# Antibody variants against the Ferrovum UPF0125 protein

The target is UPF0125 protein G3I08_09960 from Ferrovum: MDVTVVYALPEHQFIRKVRVSDTALIADALAASGVLEKYPDIDWAREAIGVWGRVRSLTTPLRPGDRVEIYRPRQVDPKAQRRSRLKSS

The starting antibody Fv has heavy (H:) and light (L:) chains, each numbered sequentially, while target residues carry no prefix: VH: QVQLVQSGAEVKKPGASVKVSCKASGYNFKKSYTNWVRQATGQGLEWMGWMIPVFGLTGYAQKFQGRVTMTRNTSISTAYMELSSLRSEDTAVYYCARFVGARAIVSDDGTDVWGQGTTVTVSS VL: QSVLTQPPSVSAAPGQKVTISCSGSSSIIGRNSVYWYQQLPGTAPKLLIYSNNKRPSGIPDRFSGSKSGTSATLGITGLQTGDEADYYCGTYDVSEELTFVFGGGTKLTVL

Every structure and effect here comes from comparing computer predictions of the interface, not from measurement.

1. Q: Does R to Y at position H:103, with I to R at position H:105, favour binding or disfavour it? A: Neither, the prediction suggests. In CDR-H3, H:R103 hydrogen-bonds to the backbone of T23 and lies against L25, while H:I105 rests on A31. The tyrosine only grazes D28, and the new arginine finds no stable partner. The old contacts appear dispensable, but nothing is gained, so the starting design stays.

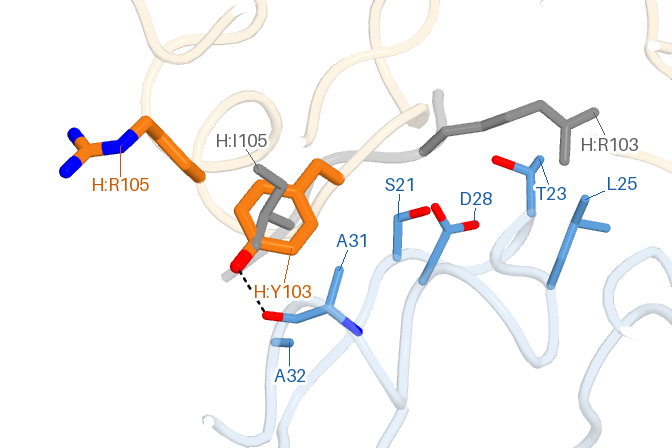
R to Y at position H:103 and I to R at position H:105, with old side chains gray, new ones orange, and target residues including T23, L25, D28 and A31 blue. Each close-up shows one of several predicted models, with close polar atoms joined by dashes; a bond that most other predictions lack is treated as absent in the text.

2. Q: What is the net effect of F to R at position H:55 plus G to K at position H:101? A: A large loss in predicted binding. H:F55 in CDR-H2 sits among A27, L30, L36, W44 and L58, and the backbone of H:G101 in CDR-H3 hydrogen-bonds to S21. The mutant cannot be placed reliably on the target, so its contacts are unknown. Burying a charge in that hydrophobic pocket is a plausible problem, though the lysine could also contribute.

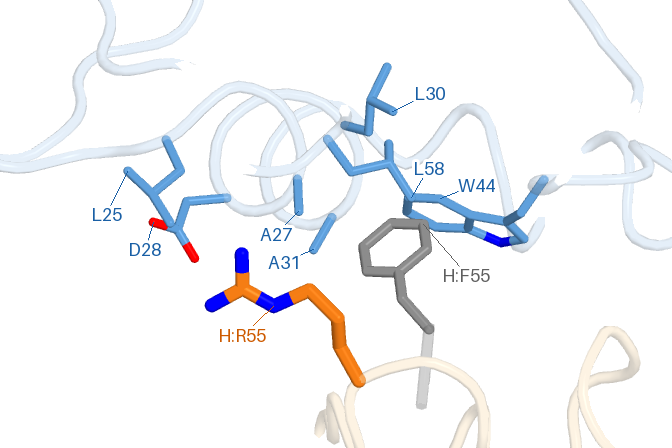
F to R at position H:55, with target residues including A27, L30, W44 and L58.

3. Q: Will the target be bound less tightly after Y to F at position H:33 and F to V at position H:55? A: Yes, far less tightly, by prediction. H:Y33 in CDR-H1 leans on D28 and hydrogen-bonds to it, and phenylalanine lacks its hydroxyl. Valine keeps H:55 hydrophobic but is probably too short to fill the pocket. Again no trustworthy arrangement emerges, and the two effects cannot be separated.

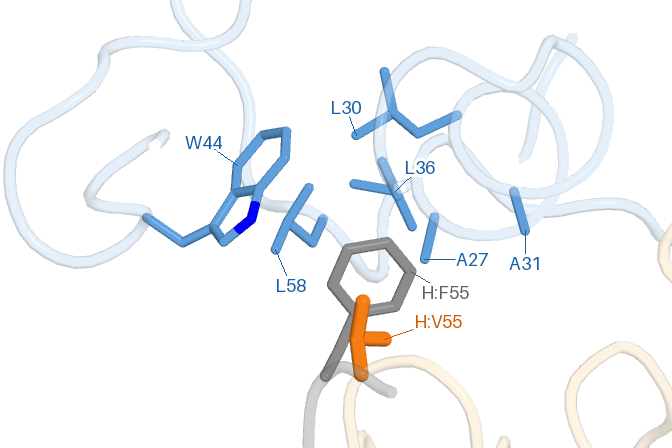
F to V at position H:55, with target residues including L30, L36, W44 and L58.

4. Q: Is A to L at position H:104 an upgrade over the best design so far? A: No, it is predicted to be a sideways move. This CDR-H3 alanine just brushes S21, whereas leucine settles against the helical residues D28 and A31. The added packing brings no evident benefit, for reasons the contacts do not reveal, and alanine stays.

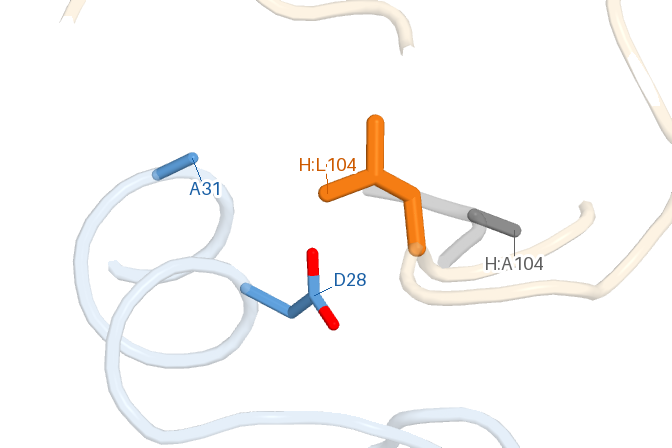
A to L at position H:104, with target residues D28 and A31.

5. Q: Does V to T at position H:54, with R to L at position H:103, favour binding or disfavour it? A: Neither, it seems from the modelling. H:V54 in CDR-H2 sits against L36, which the more polar threonine hardly reaches. H:L103 exchanges arginine's contacts with T23 and L25 for packing against D28, and L:V94 now meets T23. These changes may cancel or may each matter little, and neither mutation is kept.

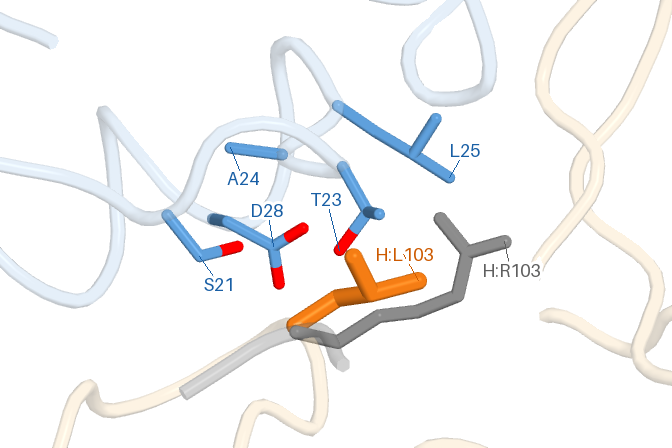
R to L at position H:103, with target residues including T23, L25 and D28.

6. Q: What is the net effect of V to I at position H:54? A: No net effect on computed binding. Isoleucine lies against L36 just as valine does, so its extra carbon seems to buy nothing. H:R103 also slips off L25, another hint that this contact is expendable. The starting design remains the best so far.

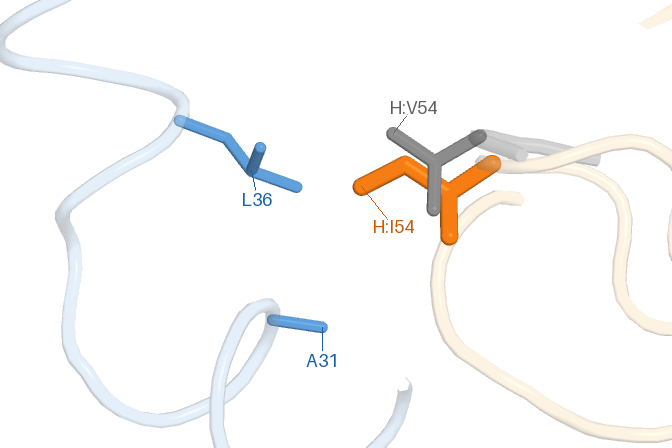
V to I at position H:54, with target residues A31 and L36.

7. Q: Will the target be bound less tightly after E to G at position L:97? A: No, it is predicted to be bound more tightly, and this mutant becomes the best design so far. The CDR-L3 glutamate has no lasting contact with the target. Glycine skims L25 and T59, and nearby L:V94 comes to rest on T23. Removing a charged side chain that has no target partner may let the loop sit closer.

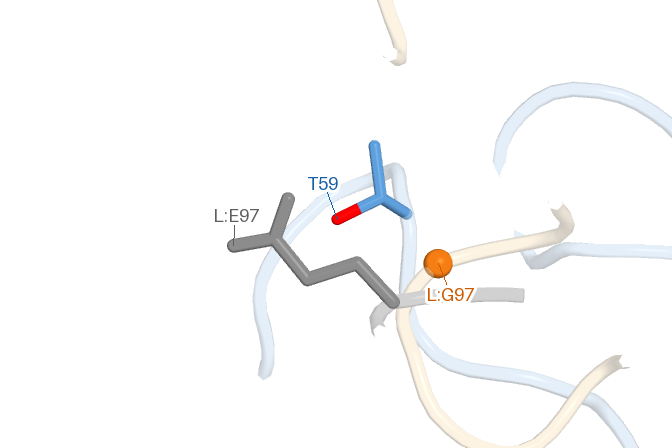
E to G at position L:97, with target residue T59.

8. Q: Is R to G at position H:103 an upgrade over the best design so far? A: Yes, it is a predicted upgrade, and it is carried forward. At this stage the arginine only rests against L25. Glycine uses its backbone to hydrogen-bond with S21, including that residue's own backbone, and the backbone of H:G101 gains bonds to S21 and T23, although H:I105 leaves A32. Since the mutants with tyrosine or leucine here brought no gain, the likely advantage is having no side chain, which would let CDR-H3 approach the target's loop.

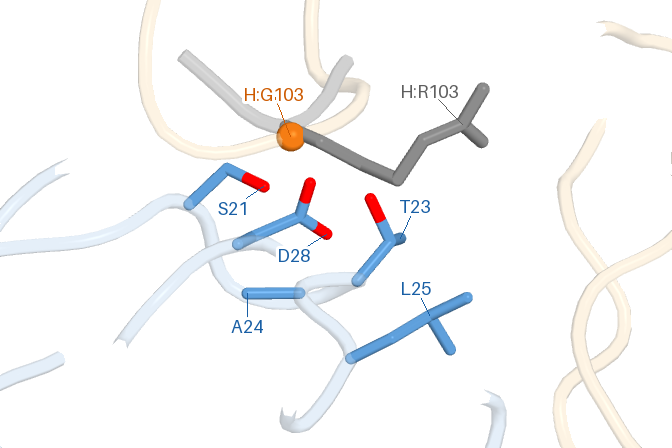
R to G at position H:103, with target residues including S21, T23 and L25.

9. Q: Does I to Y at position H:52, with V to T at position L:94, favour binding or disfavour it? A: It favours predicted binding, and both mutations are kept. H:I52 in CDR-H2 scarcely reaches D28, but tyrosine lies against A27 and D28 and hydrogen-bonds to the aspartate. The backbone of H:A104 bonds to D28 as well. In CDR-L3, threonine preserves valine's packing with T23 and P61. A ring tipped with a hydrogen-bond donor suits this acidic spot on the helix, though the tyrosine is not tested alone and cannot take sole credit.

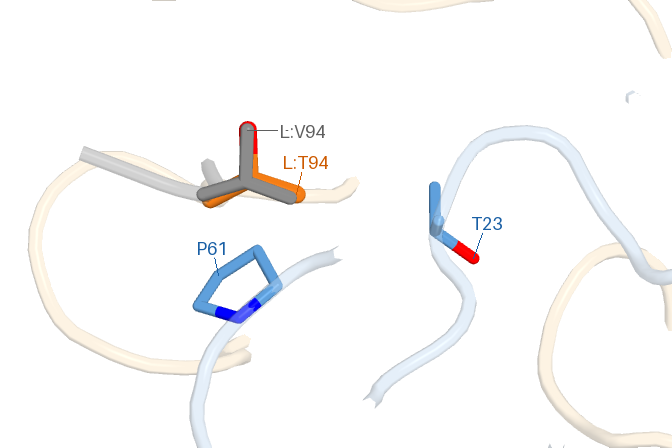
V to T at position L:94, with target residues T23 and P61.

10. Q: What is the net effect of T to L at position L:94 plus G to M at position L:97? A: No net change in modelled binding, so neither is adopted. Leucine covers T23 and P61 as threonine does, suggesting that L:94 accepts several shapes. Methionine gives up glycine's faint contact with T59 and P61 and finds no steady replacement, so a long neutral side chain seems tolerated but idle.

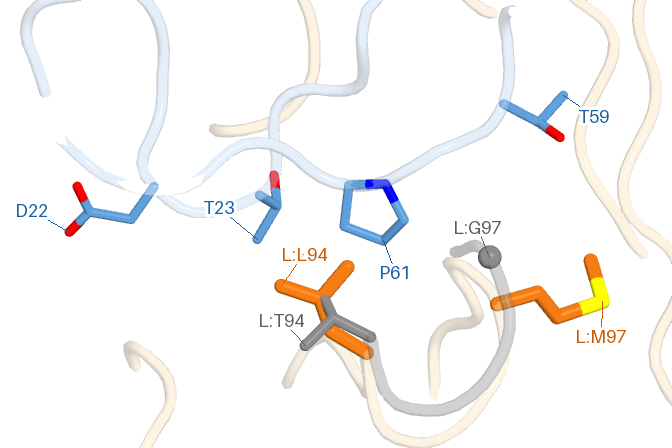
T to L at position L:94 and G to M at position L:97, with target residues D22, T23, T59 and P61.

11. Q: Will the target be bound less tightly after V to L at position H:54 and G to L at position H:103? A: Yes, predicted binding is far weaker, and both mutations are dropped. H:L54 makes fuller contact with L36, which valine now only grazes. However, H:L103 loses glycine's hydrogen bonds with S21 and holds on to nothing else, while H:Y52 and H:A104 lose their grip on D28. This fits the idea that the close approach of CDR-H3 needs glycine, although a contribution from H:54 cannot be excluded.

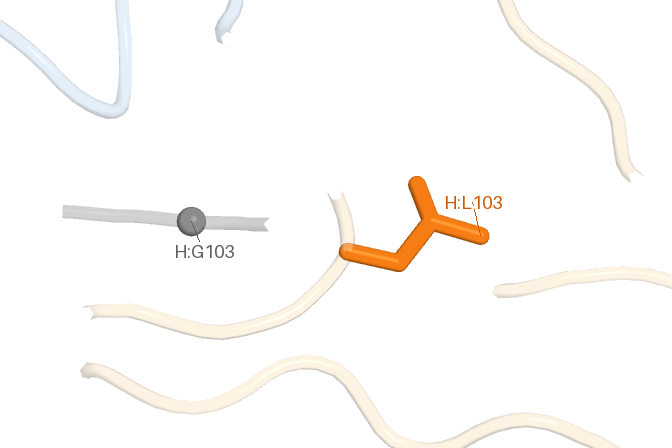
G to L at position H:103, with the old binder laid onto the new pose and no target residue near enough to draw.

12. Q: Is A to M at position H:102, with G to T at position L:97, an upgrade over the best design so far? A: Yes, it is a computed upgrade, and both mutations are carried forward. In CDR-H3, methionine merely brushes S21 and T23, as alanine does. L:T97 replaces glycine's glancing contacts by packing against T59 and hydrogen-bonding to its backbone. Elsewhere H:I105 meets S21 and L:L98 meets T23, while H:A104 loses its bond to D28. A short hydroxyl-bearing side chain may fit where the longer glutamate and methionine found no partner, but each mutation's share of the gain is unknown.

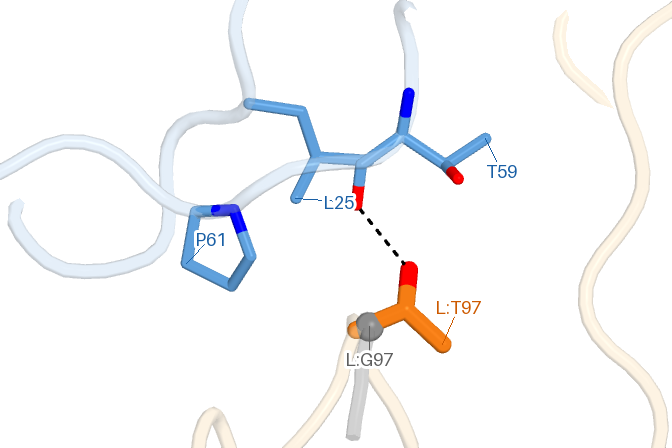
G to T at position L:97, with target residues L25, T59 and P61.

13. Q: Does L to T at position H:57 favour binding or disfavour it? A: Neither, as far as the prediction shows, so leucine stays. Both side chains rest against L58 and T59 from CDR-H2. H:Y52 loses its packing and hydrogen bond with D28 at no apparent cost, a reason for caution about crediting any single modelled contact.

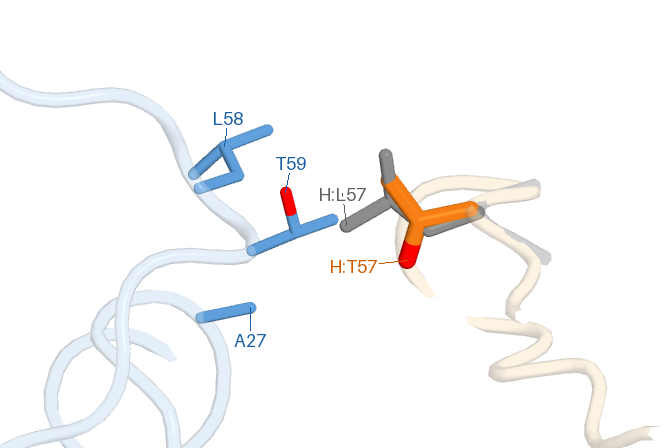
L to T at position H:57, with target residues A27, L58 and T59.

14. Q: What is the net effect of K to W at position H:31 plus R to E at position L:31? A: No net effect on binding is expected, and neither is kept. H:K31 in CDR-H1 forms a salt bridge with E37, lies against A31 and hydrogen-bonds to its backbone. Tryptophan spreads across A31, L36 and E37, perhaps compensating for the lost polar bonds with a broader surface. Position L:31 in CDR-L1 makes no stable contact with either charge, and H:I105 comes away from R19, V20 and S21.

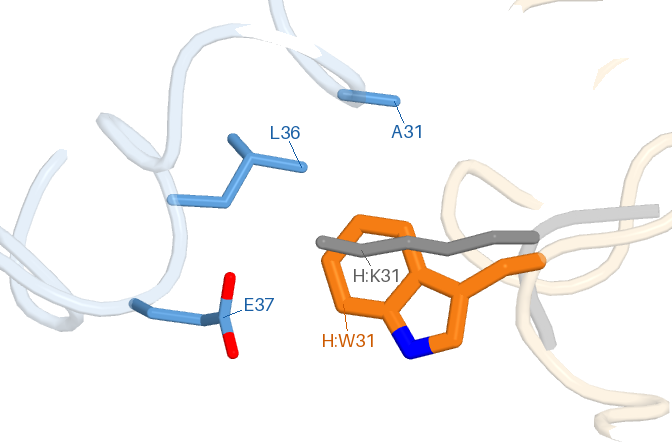
K to W at position H:31, with target residues A31, L36 and E37.

15. Q: Will the target be bound less tightly after W to L at position H:50 and Y to V at position H:52? A: Yes, far less tightly in the prediction, so the mutant is set aside. These CDR-H2 rings cover adjacent ground, with H:W50 on L25 and H:Y52 on A27 and D28. Neither smaller replacement keeps hold of the target. The antibody shifts, H:G101 and H:G103 lose their hydrogen bonds to S21, and H:I105 lands on D28 and A31. One or both rings probably help seat the binder so that CDR-H3 lines up.

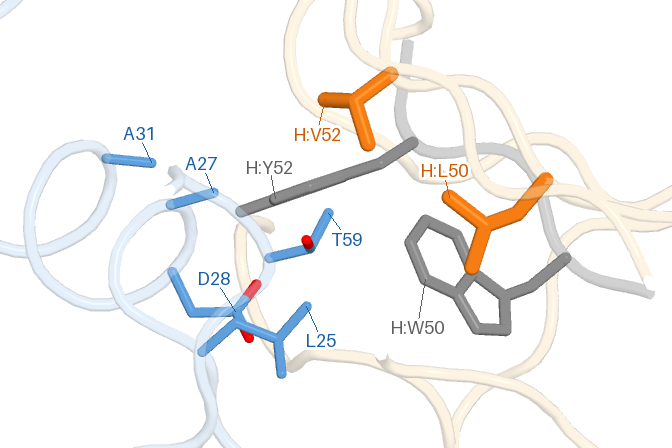
Y to V at position H:52 and W to L at position H:50, with target residues including L25, A27 and D28.

The best design overall is mutant 12, which is predicted to bind far better than the start: VH: QVQLVQSGAEVKKPGASVKVSCKASGYNFKKSYTNWVRQATGQGLEWMGWMYPVFGLTGYAQKFQGRVTMTRNTSISTAYMELSSLRSEDTAVYYCARFVGMGAIVSDDGTDVWGQGTTVTVSS VL: QSVLTQPPSVSAAPGQKVTISCSGSSSIIGRNSVYWYQQLPGTAPKLLIYSNNKRPSGIPDRFSGSKSGTSATLGITGLQTGDEADYYCGTYDTSETLTFVFGGGTKLTVL

It differs from the start by I to Y at position H:52, A to M at position H:102, R to G at position H:103, V to T at position L:94 and E to T at position L:97. Its interface is modelled with confidence.

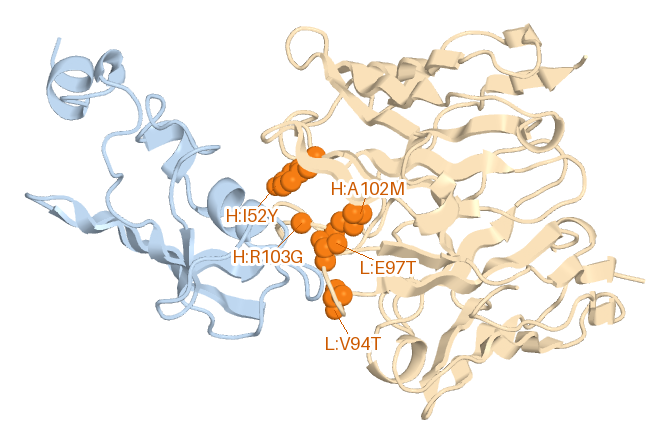
The whole final complex, with the target pale blue, the binder pale orange and side chains that differ from the start as orange spheres.

For this target, the predictions favour aromatic side chains around the helical face. H:F55 fills the hydrophobic pocket of A27, L30, L36, W44 and L58, H:W50 covers L25, and H:Y33 and H:Y52 offer packing and hydrogen bonds to D28.

Along the target's loops, they favour small residues that can come close. Glycines at H:101 and H:103 present backbone to the stretch around S21 and T23, while H:I105 pairs its backbone with R19 and lies along R19 to S21. Threonine at L:97 engages T59, and L:Y92, L:T94 and L:L98 together cover T23, L25 and P61.

There appears to be more freedom at H:31, H:54, H:57, H:104 and L:94, where the alternatives that tie suggest extra bulk alone earns little. The predictions argue against glutamate at L:97 and, with the caveat that this evidence comes from paired mutations, against a charged or small residue at H:55, shrinking the rings at H:50 and H:52, and putting a bulky side chain back at H:103.